Designing a nanobody against a Bdellovibrio HPt domain-containing protein

The starting design is a nanobody (VHH) that sits against a largely helical surface of an HPt domain-containing protein from an unclassified Bdellovibrio.

Target sequence: MCAYQHVGYIVSDDDFKVSPEDQIRYLLRRIGELSRVEEGGVIDFELAKKLGHQIKGNADTFEFPNLTAAAKELEAMALSQNELGVKNVTRTLLNSMREQLKQLAP

Starting binder sequence: EVQLVESGGGLVQPGGSLRLSCAASGVTSRDSIMGWFRQAPGKGREFVATHEGPSDSSRTNYADSVKGRFTISRDNAGNSVYLQMNSLRAEDTAVYYCLFAGYDKASGFIVSLYWGQGTQVTVSS

The two are predicted to dock like this:
């Protein structure tokens, strides 16, 4: 069961393409979630691991394959409890997602 | 459920200014992204600007086409977002849609995305 199924996305058999609104929703969701990895100077390694794993698994489906390598890195840094690594890779992902959001065109 | 009410649209001459407002009601989460997209006739919705979170450190993002002319701002207490639009051009003519993307901690950080009904901005002599 893909992690995205319980967030309500529906793709018909005749349309296996992700809509621009689906892409906007995906990016805004991930920006918000990733922004919570560090709260009050404290890194949430379990959240970082979960988000790295999820983004690694589904970014390509939403037509953002450029995010996959950084998501893999985030998961690895979180597993090793590398605080600076998680902080830096989270920032890289956030900046990349913000740029993608600005450049989405219908 | 979040509801968004936009206001401030209208007819303005090139070079003029308008200020759009968007008020969110029914908000149950403190953390949210608010912003603006626009849709010109015959086109899809185009990113204009976002303001991430209610923080006064205000991370803002702008489409390149509006940088330096538009300013997004936010009332942290009221869940309202504003778009100051200066030096308006004919190509800014569009319906402007407010968006609200909020987190719900109870539902595991799921982003709820809401759109307003839109406010028309027309830049014409």
């Amino acid at each position: 069961m893909c992690a995205y199924q319980h967030v309500g996305y529906i793709v018909s058999d005749d349309d296996f393409k992700v809509s621009p609104e689906d892409q906007i929703r995906y990016l805004l969701r991930r920006i918000g979630e990733l922004s919570r990895v560090e709260e009050g100077g404290v890194i949430d390694f379990e959240l970082a691991k979960k988000l790295g794993h999820q983004i690694k698994g589904n970014a390509d489906t939403f037509e953002f394959p450029n995010l996959t390598a950084a998501a893999k890195e985030l998961e690895a840094m979180a597993l090793s409890q590398n605080e600076l690594g998680v902080k830096n890779v989270t920032r890289t992902l956030l900046n990349s997602m913000r740029e993608q959001l600005k450049q989405l065109a219908p | 459920e979040v509801q968004l009410v936009e206001s401030g649209g209208g007819l303005v001459q090139p070079g003029g200014s308008l200020r759009l407002s968007c008020a969110a009601s029914g908000v149950t989460s403190r953390d949210s992204i608010m912003g603006w997209f626009r849709q010109a006739p015959g086109k899809g919705r185009e990113f204009v600007a976002t303001h991430e979170g209610p923080s006064d450190s205000s991370r803002t993002n702008y489409a390149d086409s509006v940088k330096g002319r538009f300013t997004i701002s936010r009332d942290n207490a009221g869940n309202s977002v504003y778009l100051q639009m200066n030096s308006l051009r004919a190509e800014d003519t569009a319906v402007y849609y407010c968006l609200f993307a909020g987190y719900d901690k109870a539902s595991g950080f799921i982003v709820s995305l809401y759109w307003g009904q839109g406010t028309q901005v027309t830049v014409s002599s």

Every structure and binding effect described here is predicted by computation, not measured. Numbering runs sequentially along each chain and follows no antibody scheme.

The target offers a hydrophobic patch bordered by charged residues, many of them arginines. Binder Ile33 in CDR1 rests on target Leu28 and Ile31, while Asp31 forms a salt bridge with target Arg36. In CDR2, Glu52 pairs with target Arg98, which also lies against the like-charged binder Arg59. CDR3 follows a helix, placing Ala101 on target Leu28, Tyr103 on target Gly32 and Glu33, Phe109 on target Arg36, Val111 on target Arg29 and Leu113 on target Arg25. From the framework, Phe37 meets target Ile24, Phe47 covers target Leu101 and Lys102, and Trp115 hydrogen-bonds to target Glu21.

Mutations are always in the binder. Each mutant is built from and compared with the reference, the best design so far, which is initially the starting design.

1. Phe109→Lys/Leu113→Gln is predicted to bind far worse. Phe109 and Leu113 lie against target Arg36 and Arg25 in the reference, whereas the mutant cannot be placed reliably. Arginine offers a hydrocarbon stem as well as a charge, and these polar replacements may cover it poorly.

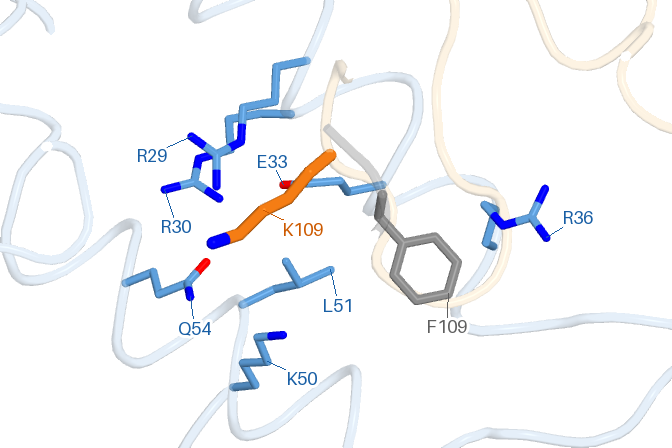
Phe109→Lys superposed near target Arg29, Glu33, Arg36 and Lys50, with the old side chain gray, the new one orange and target residues blue. In every panel, a dashed line is a polar contact in that particular model; a bond that most other predictions lack is treated as absent in the text.

2. Asp31→Lys/Phe109→Lys ranks far lower. Both original residues touch target Arg36, Asp31 through a salt bridge, and no dependable pose emerges without them. Two new positive charges beside an arginine plausibly repel it, though neither mutation is tested alone.

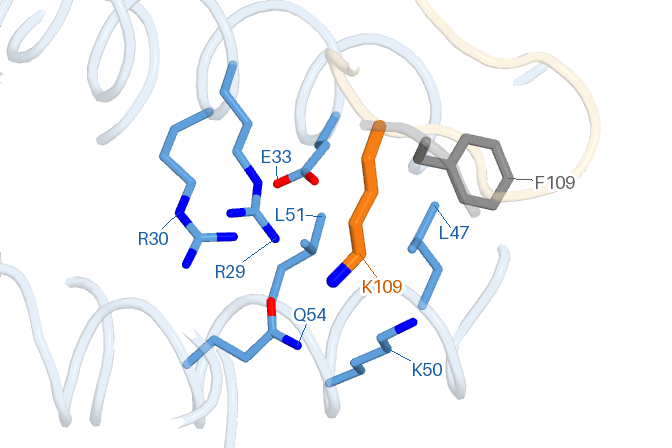
Phe109→Lys overlaid beside target Arg29, Glu33 and Lys50.

3. For Glu52→Met/Arg59→Glu, the predicted effect is strongly negative. The pair removes both the salt bridge to target Arg98 and the like charge beside it. An acid at 59 may be unable to stand in for the one at 52, but the mutant's placement is too uncertain to tell.

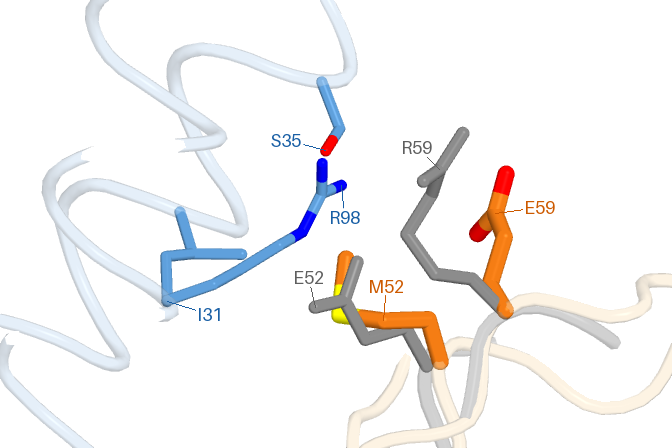
Glu52→Met/Arg59→Glu superposed near target Ile31, Ser35 and Arg98.

4. Tyr103→Trp/Phe109→Trp is predicted to be highly deleterious. Tyr103 hydrogen-bonds to the backbone of target Gly32 and Glu33, while Trp103 finds no lasting partner. The binder sits differently, with residue 109 moving from target Arg36 to Ala3. The larger rings may not fit the original arrangement.

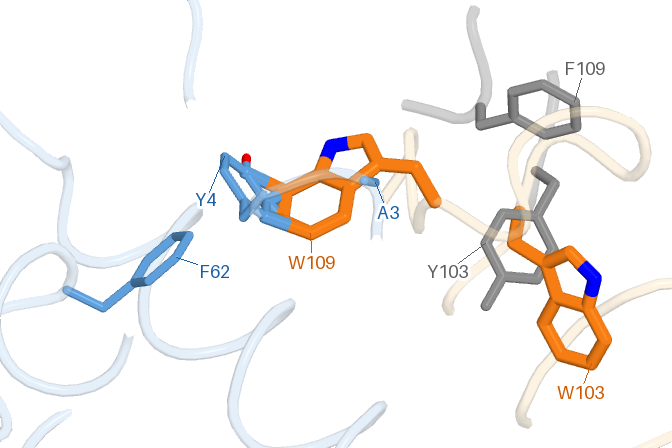
Tyr103→Trp/Phe109→Trp in an overlay with target Ala3, Tyr4 and Phe62.

5. Leu99→Phe/Leu113→Phe ranks far below the reference. Leu99 originally grazes target Leu28 and Leu113 leans on target Arg25; the mutant has no trustworthy pose. Two added rings could crowd this stretch of helix, which does not establish that either is harmful alone.

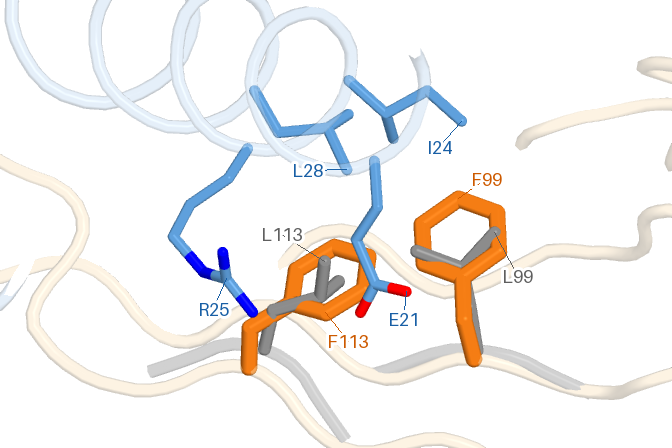
Leu99→Phe/Leu113→Phe superposed beside target Glu21, Ile24, Arg25 and Leu28.

6. With Tyr103→Phe/Phe109→Glu, the nanobody is predicted to bind much worse. It adopts another pose, in which these positions give up target Gly32, Glu33 and Arg36 and gain no stable contact. Putting an acid near an arginine evidently does not guarantee a salt bridge.

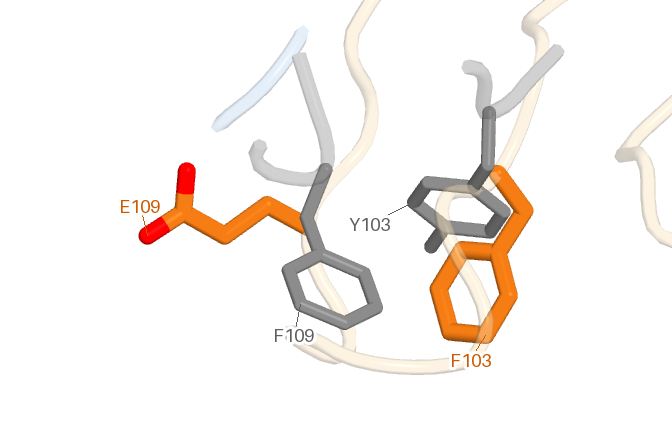
Tyr103→Phe/Phe109→Glu, with the two binders overlaid.

7. Pro54→Leu/Tyr103→Phe is predicted to bind better. Pro54 has no consistent contact, but Leu54 reaches target Gly32 and Ser35, and neighbouring binder Ser55 gains a hydrogen bond to target Glu39. Phe103 loses the tyrosine's hydrogen bonds and settles against target Leu28, Arg29 and Gly32. Glycine leaves an exposed spot on a helix, which the two hydrophobic side chains may cover well together. Both mutations are carried forward in the new reference.

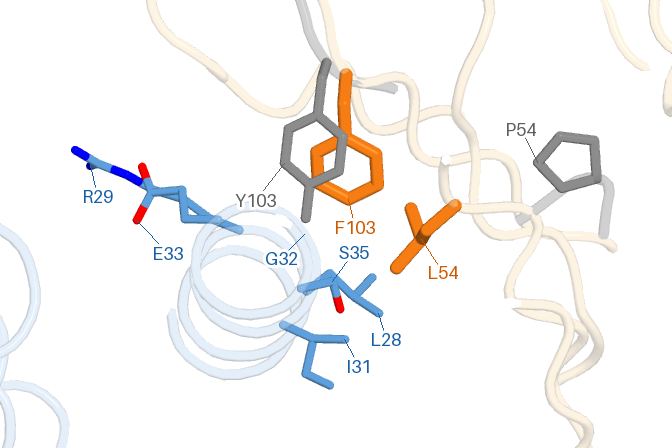
Pro54→Leu/Tyr103→Phe beside target Leu28, Arg29, Gly32, Glu33 and Ser35.

8. Phe109→Gln/Leu113→Phe ranks higher. In the reference, Phe109 lies against target Glu33 and Arg36; Gln109 only brushes target Glu33 and Lys50. Phe113 keeps the leucine's contact with target Arg25 and extends to target Leu28, which binder Phe103 releases. A ring spanning these two helical turns plausibly explains the gain, although Gln109 may contribute. This mutant becomes the reference.

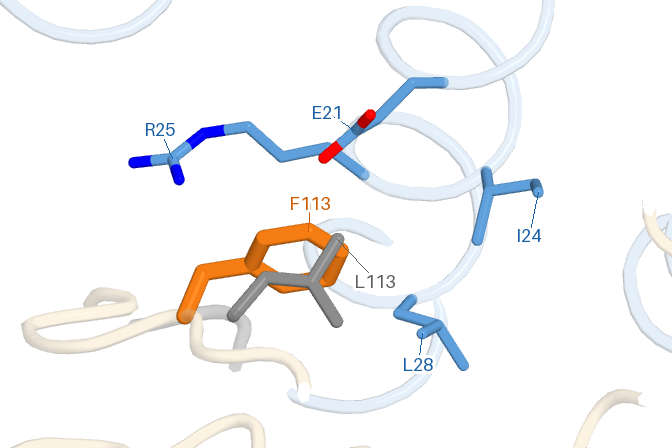
Leu113→Phe with target Glu21, Ile24, Arg25 and Leu28.

9. The predicted effect of Arg59→Glu/Gly108→Glu is negative. Glu59 still touches target Arg98, now without a like charge. Gly108 only skims target Glu33 and Arg36, whereas Glu108 forms a salt bridge with target Lys50. Packing on target Ile24 and Leu28 also grows, so the contacts do not explain the decline.

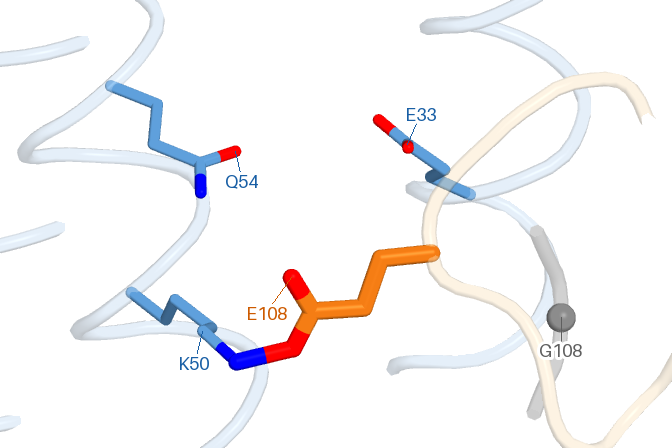
Gly108→Glu overlaid near target Glu33, Lys50 and Gln54.

10. Lys105→Ser/Phe113→Leu is predicted to be strongly deleterious. Leu113 retains target Arg25 but not Leu28. Backbone hydrogen bonds from binder positions 104 and 105 to target Arg36 disappear, as does the contact of Ile110 with target Arg29. These scattered losses suggest that CDR3 loosens as a whole.

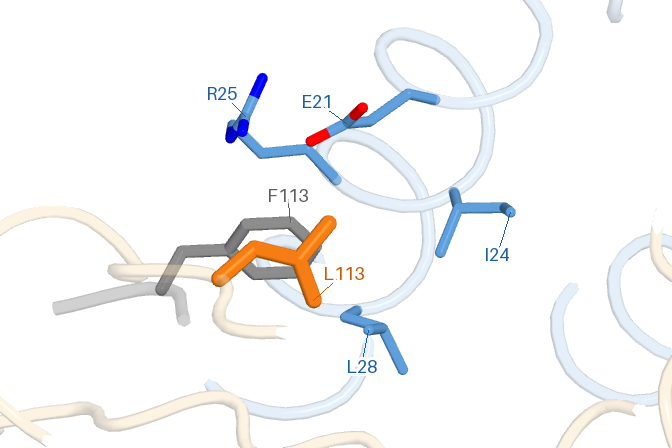
Phe113→Leu beside target Glu21, Ile24, Arg25 and Leu28.

11. Ala106→Ser/Phe113→Leu ranks much lower. Ser106 loses the alanine's light touch on target Arg36, and residue 113 slides from target Arg25 and Leu28 to Glu21 and Ile24. The backbone bonds to target Arg36 vanish again, and binder Trp115 leaves target Ile24. Suspicion falls on the recurring leucine, though it is not isolated.

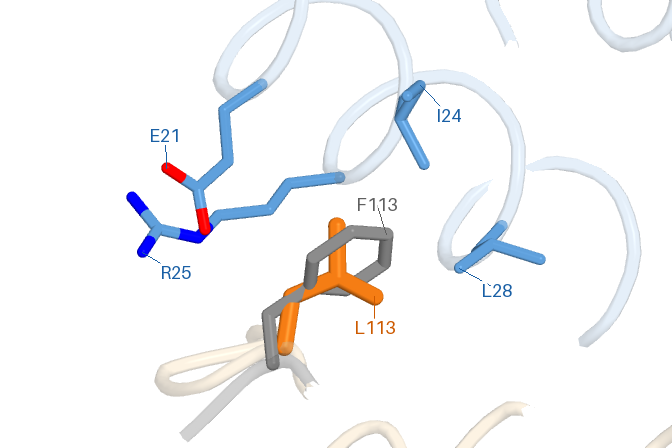
Phe113→Leu in an overlay with target Glu21, Ile24, Arg25 and Leu28.

12. Lys105→Glu/Ser107→Pro is predicted to bind far worse. The backbone bond from Lys105 and the glancing contact from Ser107, both with target Arg36, are lost in a different pose. Proline restricts the backbone and glutamate reverses a charge, so either might reshape the loop.

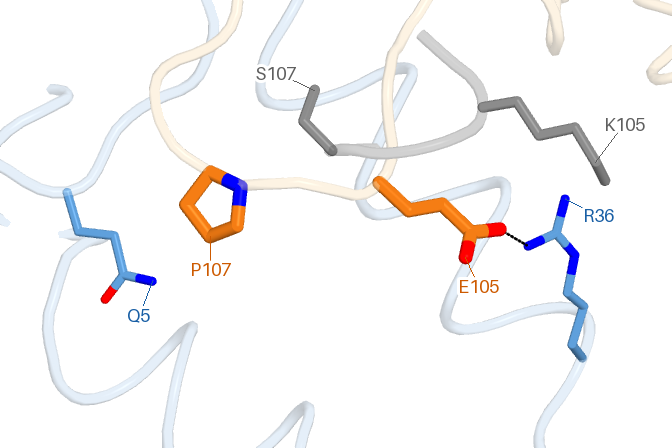
Lys105→Glu/Ser107→Pro superposed near target Gln5 and Arg36.

13. Ile110→Leu/Phe113→Leu has a negative predicted effect. Residue 110 stays on target Arg29, while residue 113 gives up target Leu28. Binder Phe103 moves from target Arg29 to Leu28, and Gly108 gains a backbone bond with target Glu33. This apparently fails to compensate, as binder Ile33 also loses target Ile31 and Asp104 its bond to target Arg36.

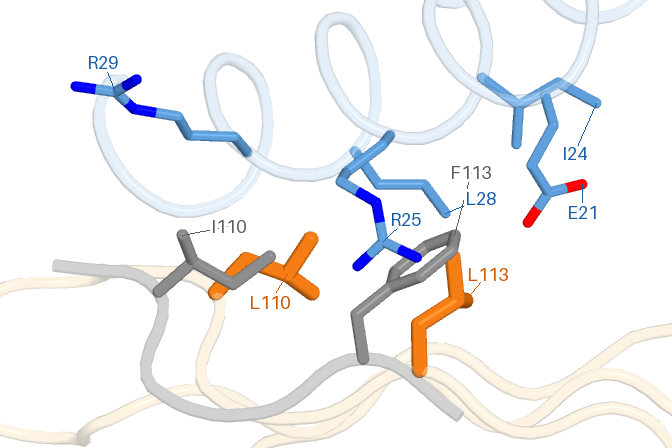
Ile110→Leu/Phe113→Leu with target Ile24, Arg25, Leu28 and Arg29.

14. Val111→Thr/Phe113→Leu ranks far lower. Val111 has no persistent contact in the reference, and Thr111 scarcely reaches target Arg25. Leu113 trades target Leu28 for Ile24 as the pose shifts, bringing binder Arg45 and Trp115 onto target Pro106. Contacts with target Arg29, Ile31 and Arg36 are lost, which probably outweighs those additions.

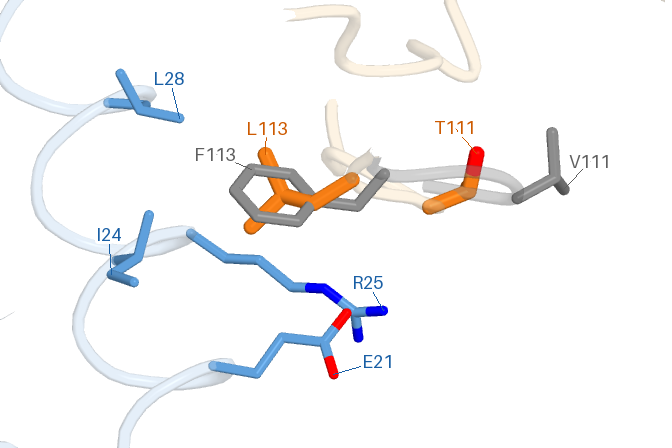
Val111→Thr/Phe113→Leu overlaid beside target Glu21, Ile24, Arg25 and Leu28.

15. Asp31→Tyr/Arg59→Asp is predicted to be deleterious. Tyr31 lies against target Arg36, which Asp31 hardly touches in the reference, and Asp59 replaces a like-charge pairing with a salt bridge to target Arg98. However, binder Ser55 and Asp104 lose their hydrogen bonds to target Glu39 and Arg36. Local gains may be paid for elsewhere in the loops.

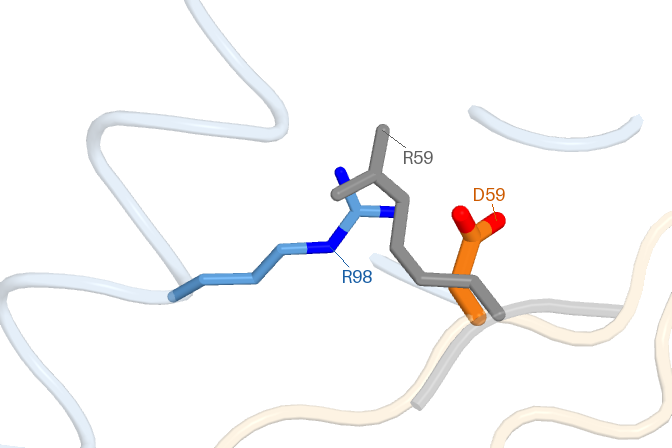
Arg59→Asp beside target Arg98.

16. For Ser55→Val/Phe113→Ala, the predicted effect is sharply negative. Valine lacks the hydroxyl that serine can offer target Glu39, and alanine is too short to span target Arg25 and Leu28. No reliable pose is found, consistent with weakening two separate anchors at once.

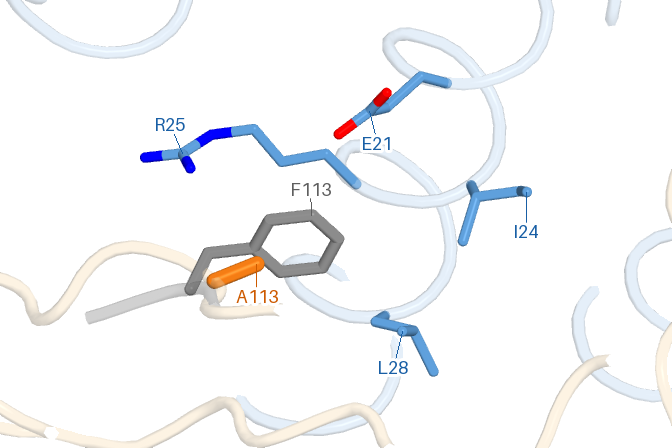
Phe113→Ala superposed near target Glu21, Ile24, Arg25 and Leu28.

17. Phe103→Ser/Ser107→Trp is predicted to bind much worse. The binder reorients, with Ser103 hydrogen-bonding to target Arg25 instead of covering target Arg29 and Gly32. Trp107 lacks even the serine's faint contact with target Arg36. Lost aromatic packing, added bulk or both could be responsible.

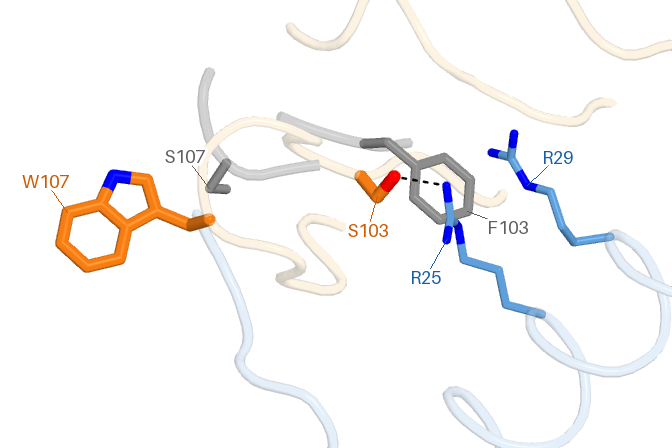
Phe103→Ser/Ser107→Trp in an overlay with target Arg25 and Arg29.

18. Ile110→Arg/Phe113→Leu ranks far below the reference. Ile110 rests on target Arg29, but Arg110 holds no contact, perhaps because the charges repel. The pose shifts, taking Leu113 from target Arg25 and Leu28 to Glu21. Binder Val111 picks up target Arg25 and the framework reaches target Pro106, while hydrogen bonds to target Arg36 and Glu39 are lost.

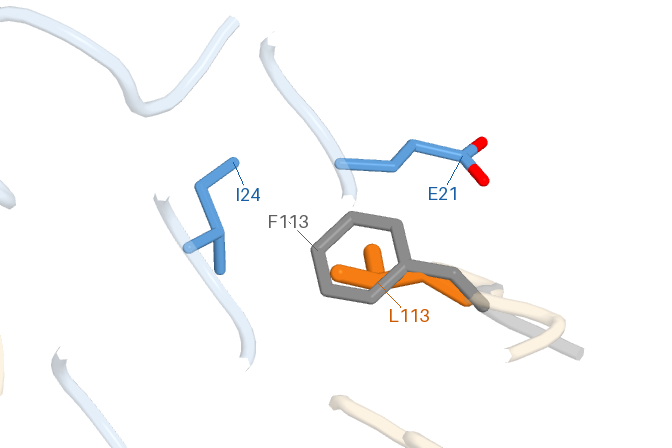
Phe113→Leu overlaid near target Glu21 and Ile24.

The best design overall is mutant 8, carrying Pro54→Leu/Tyr103→Phe/Phe109→Gln/Leu113→Phe. It is predicted to bind far better than the starting design, and its interface is modelled with confidence.

Final binder sequence: EVQLVESGGGLVQPGGSLRLSCAASGVTSRDSIMGWFRQAPGKGREFVATHEGLSDSSRTNYADSVKGRFTISRDNAGNSVYLQMNSLRAEDTAVYYCLFAGFDKASGQIVSFYWGQGTQVTVSS

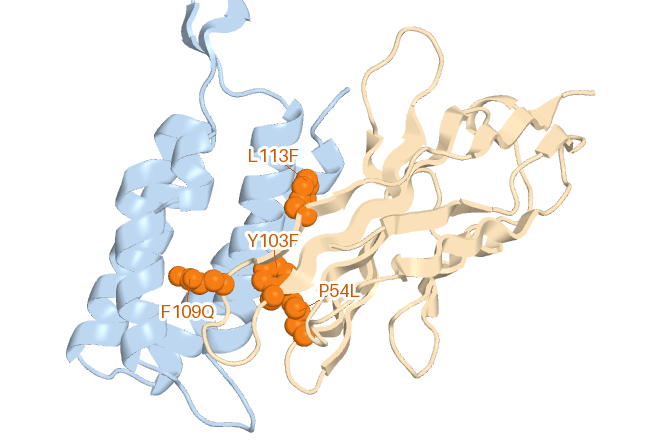
The whole final complex, with the target pale blue, the binder pale orange and side chains that differ from the start as orange spheres.

Against this target, the predictions favor hydrophobic side chains laid along the helix from target Ile24 to Ser35. Binder Phe113 spans target Arg25 and Leu28, Phe103 covers target Arg29 and Gly32, and Leu54 meets target Gly32 and Ser35. Aliphatic binder residues Ile33, Leu99 and Ile110 fill out this surface, supported by the framework aromatics Phe37, Phe47 and Trp115. Binder position 109 need not be aromatic, since neutral glutamine serves alongside Phe113.

Around that core, they favor keeping the polar anchors: an acid at binder 52 for target Arg98, serine at 55 for target Glu39, and a CDR3 shape that presents the backbone of 104 and 105 to target Arg36.

Because the mutations come in pairs, the cautions are inferences. The predictions argue against shrinking binder Phe113, placing serine or tryptophan at 103, enlarging 99 and 113 together, adding charge at 108 to 110, or disturbing 105 to 107. An acid at binder 59 looks complementary to target Arg98, yet every mutant carrying one ranks lower. Overall, the predictions favor covering the helix and preserving the loop hydrogen bonds over adding salt bridges.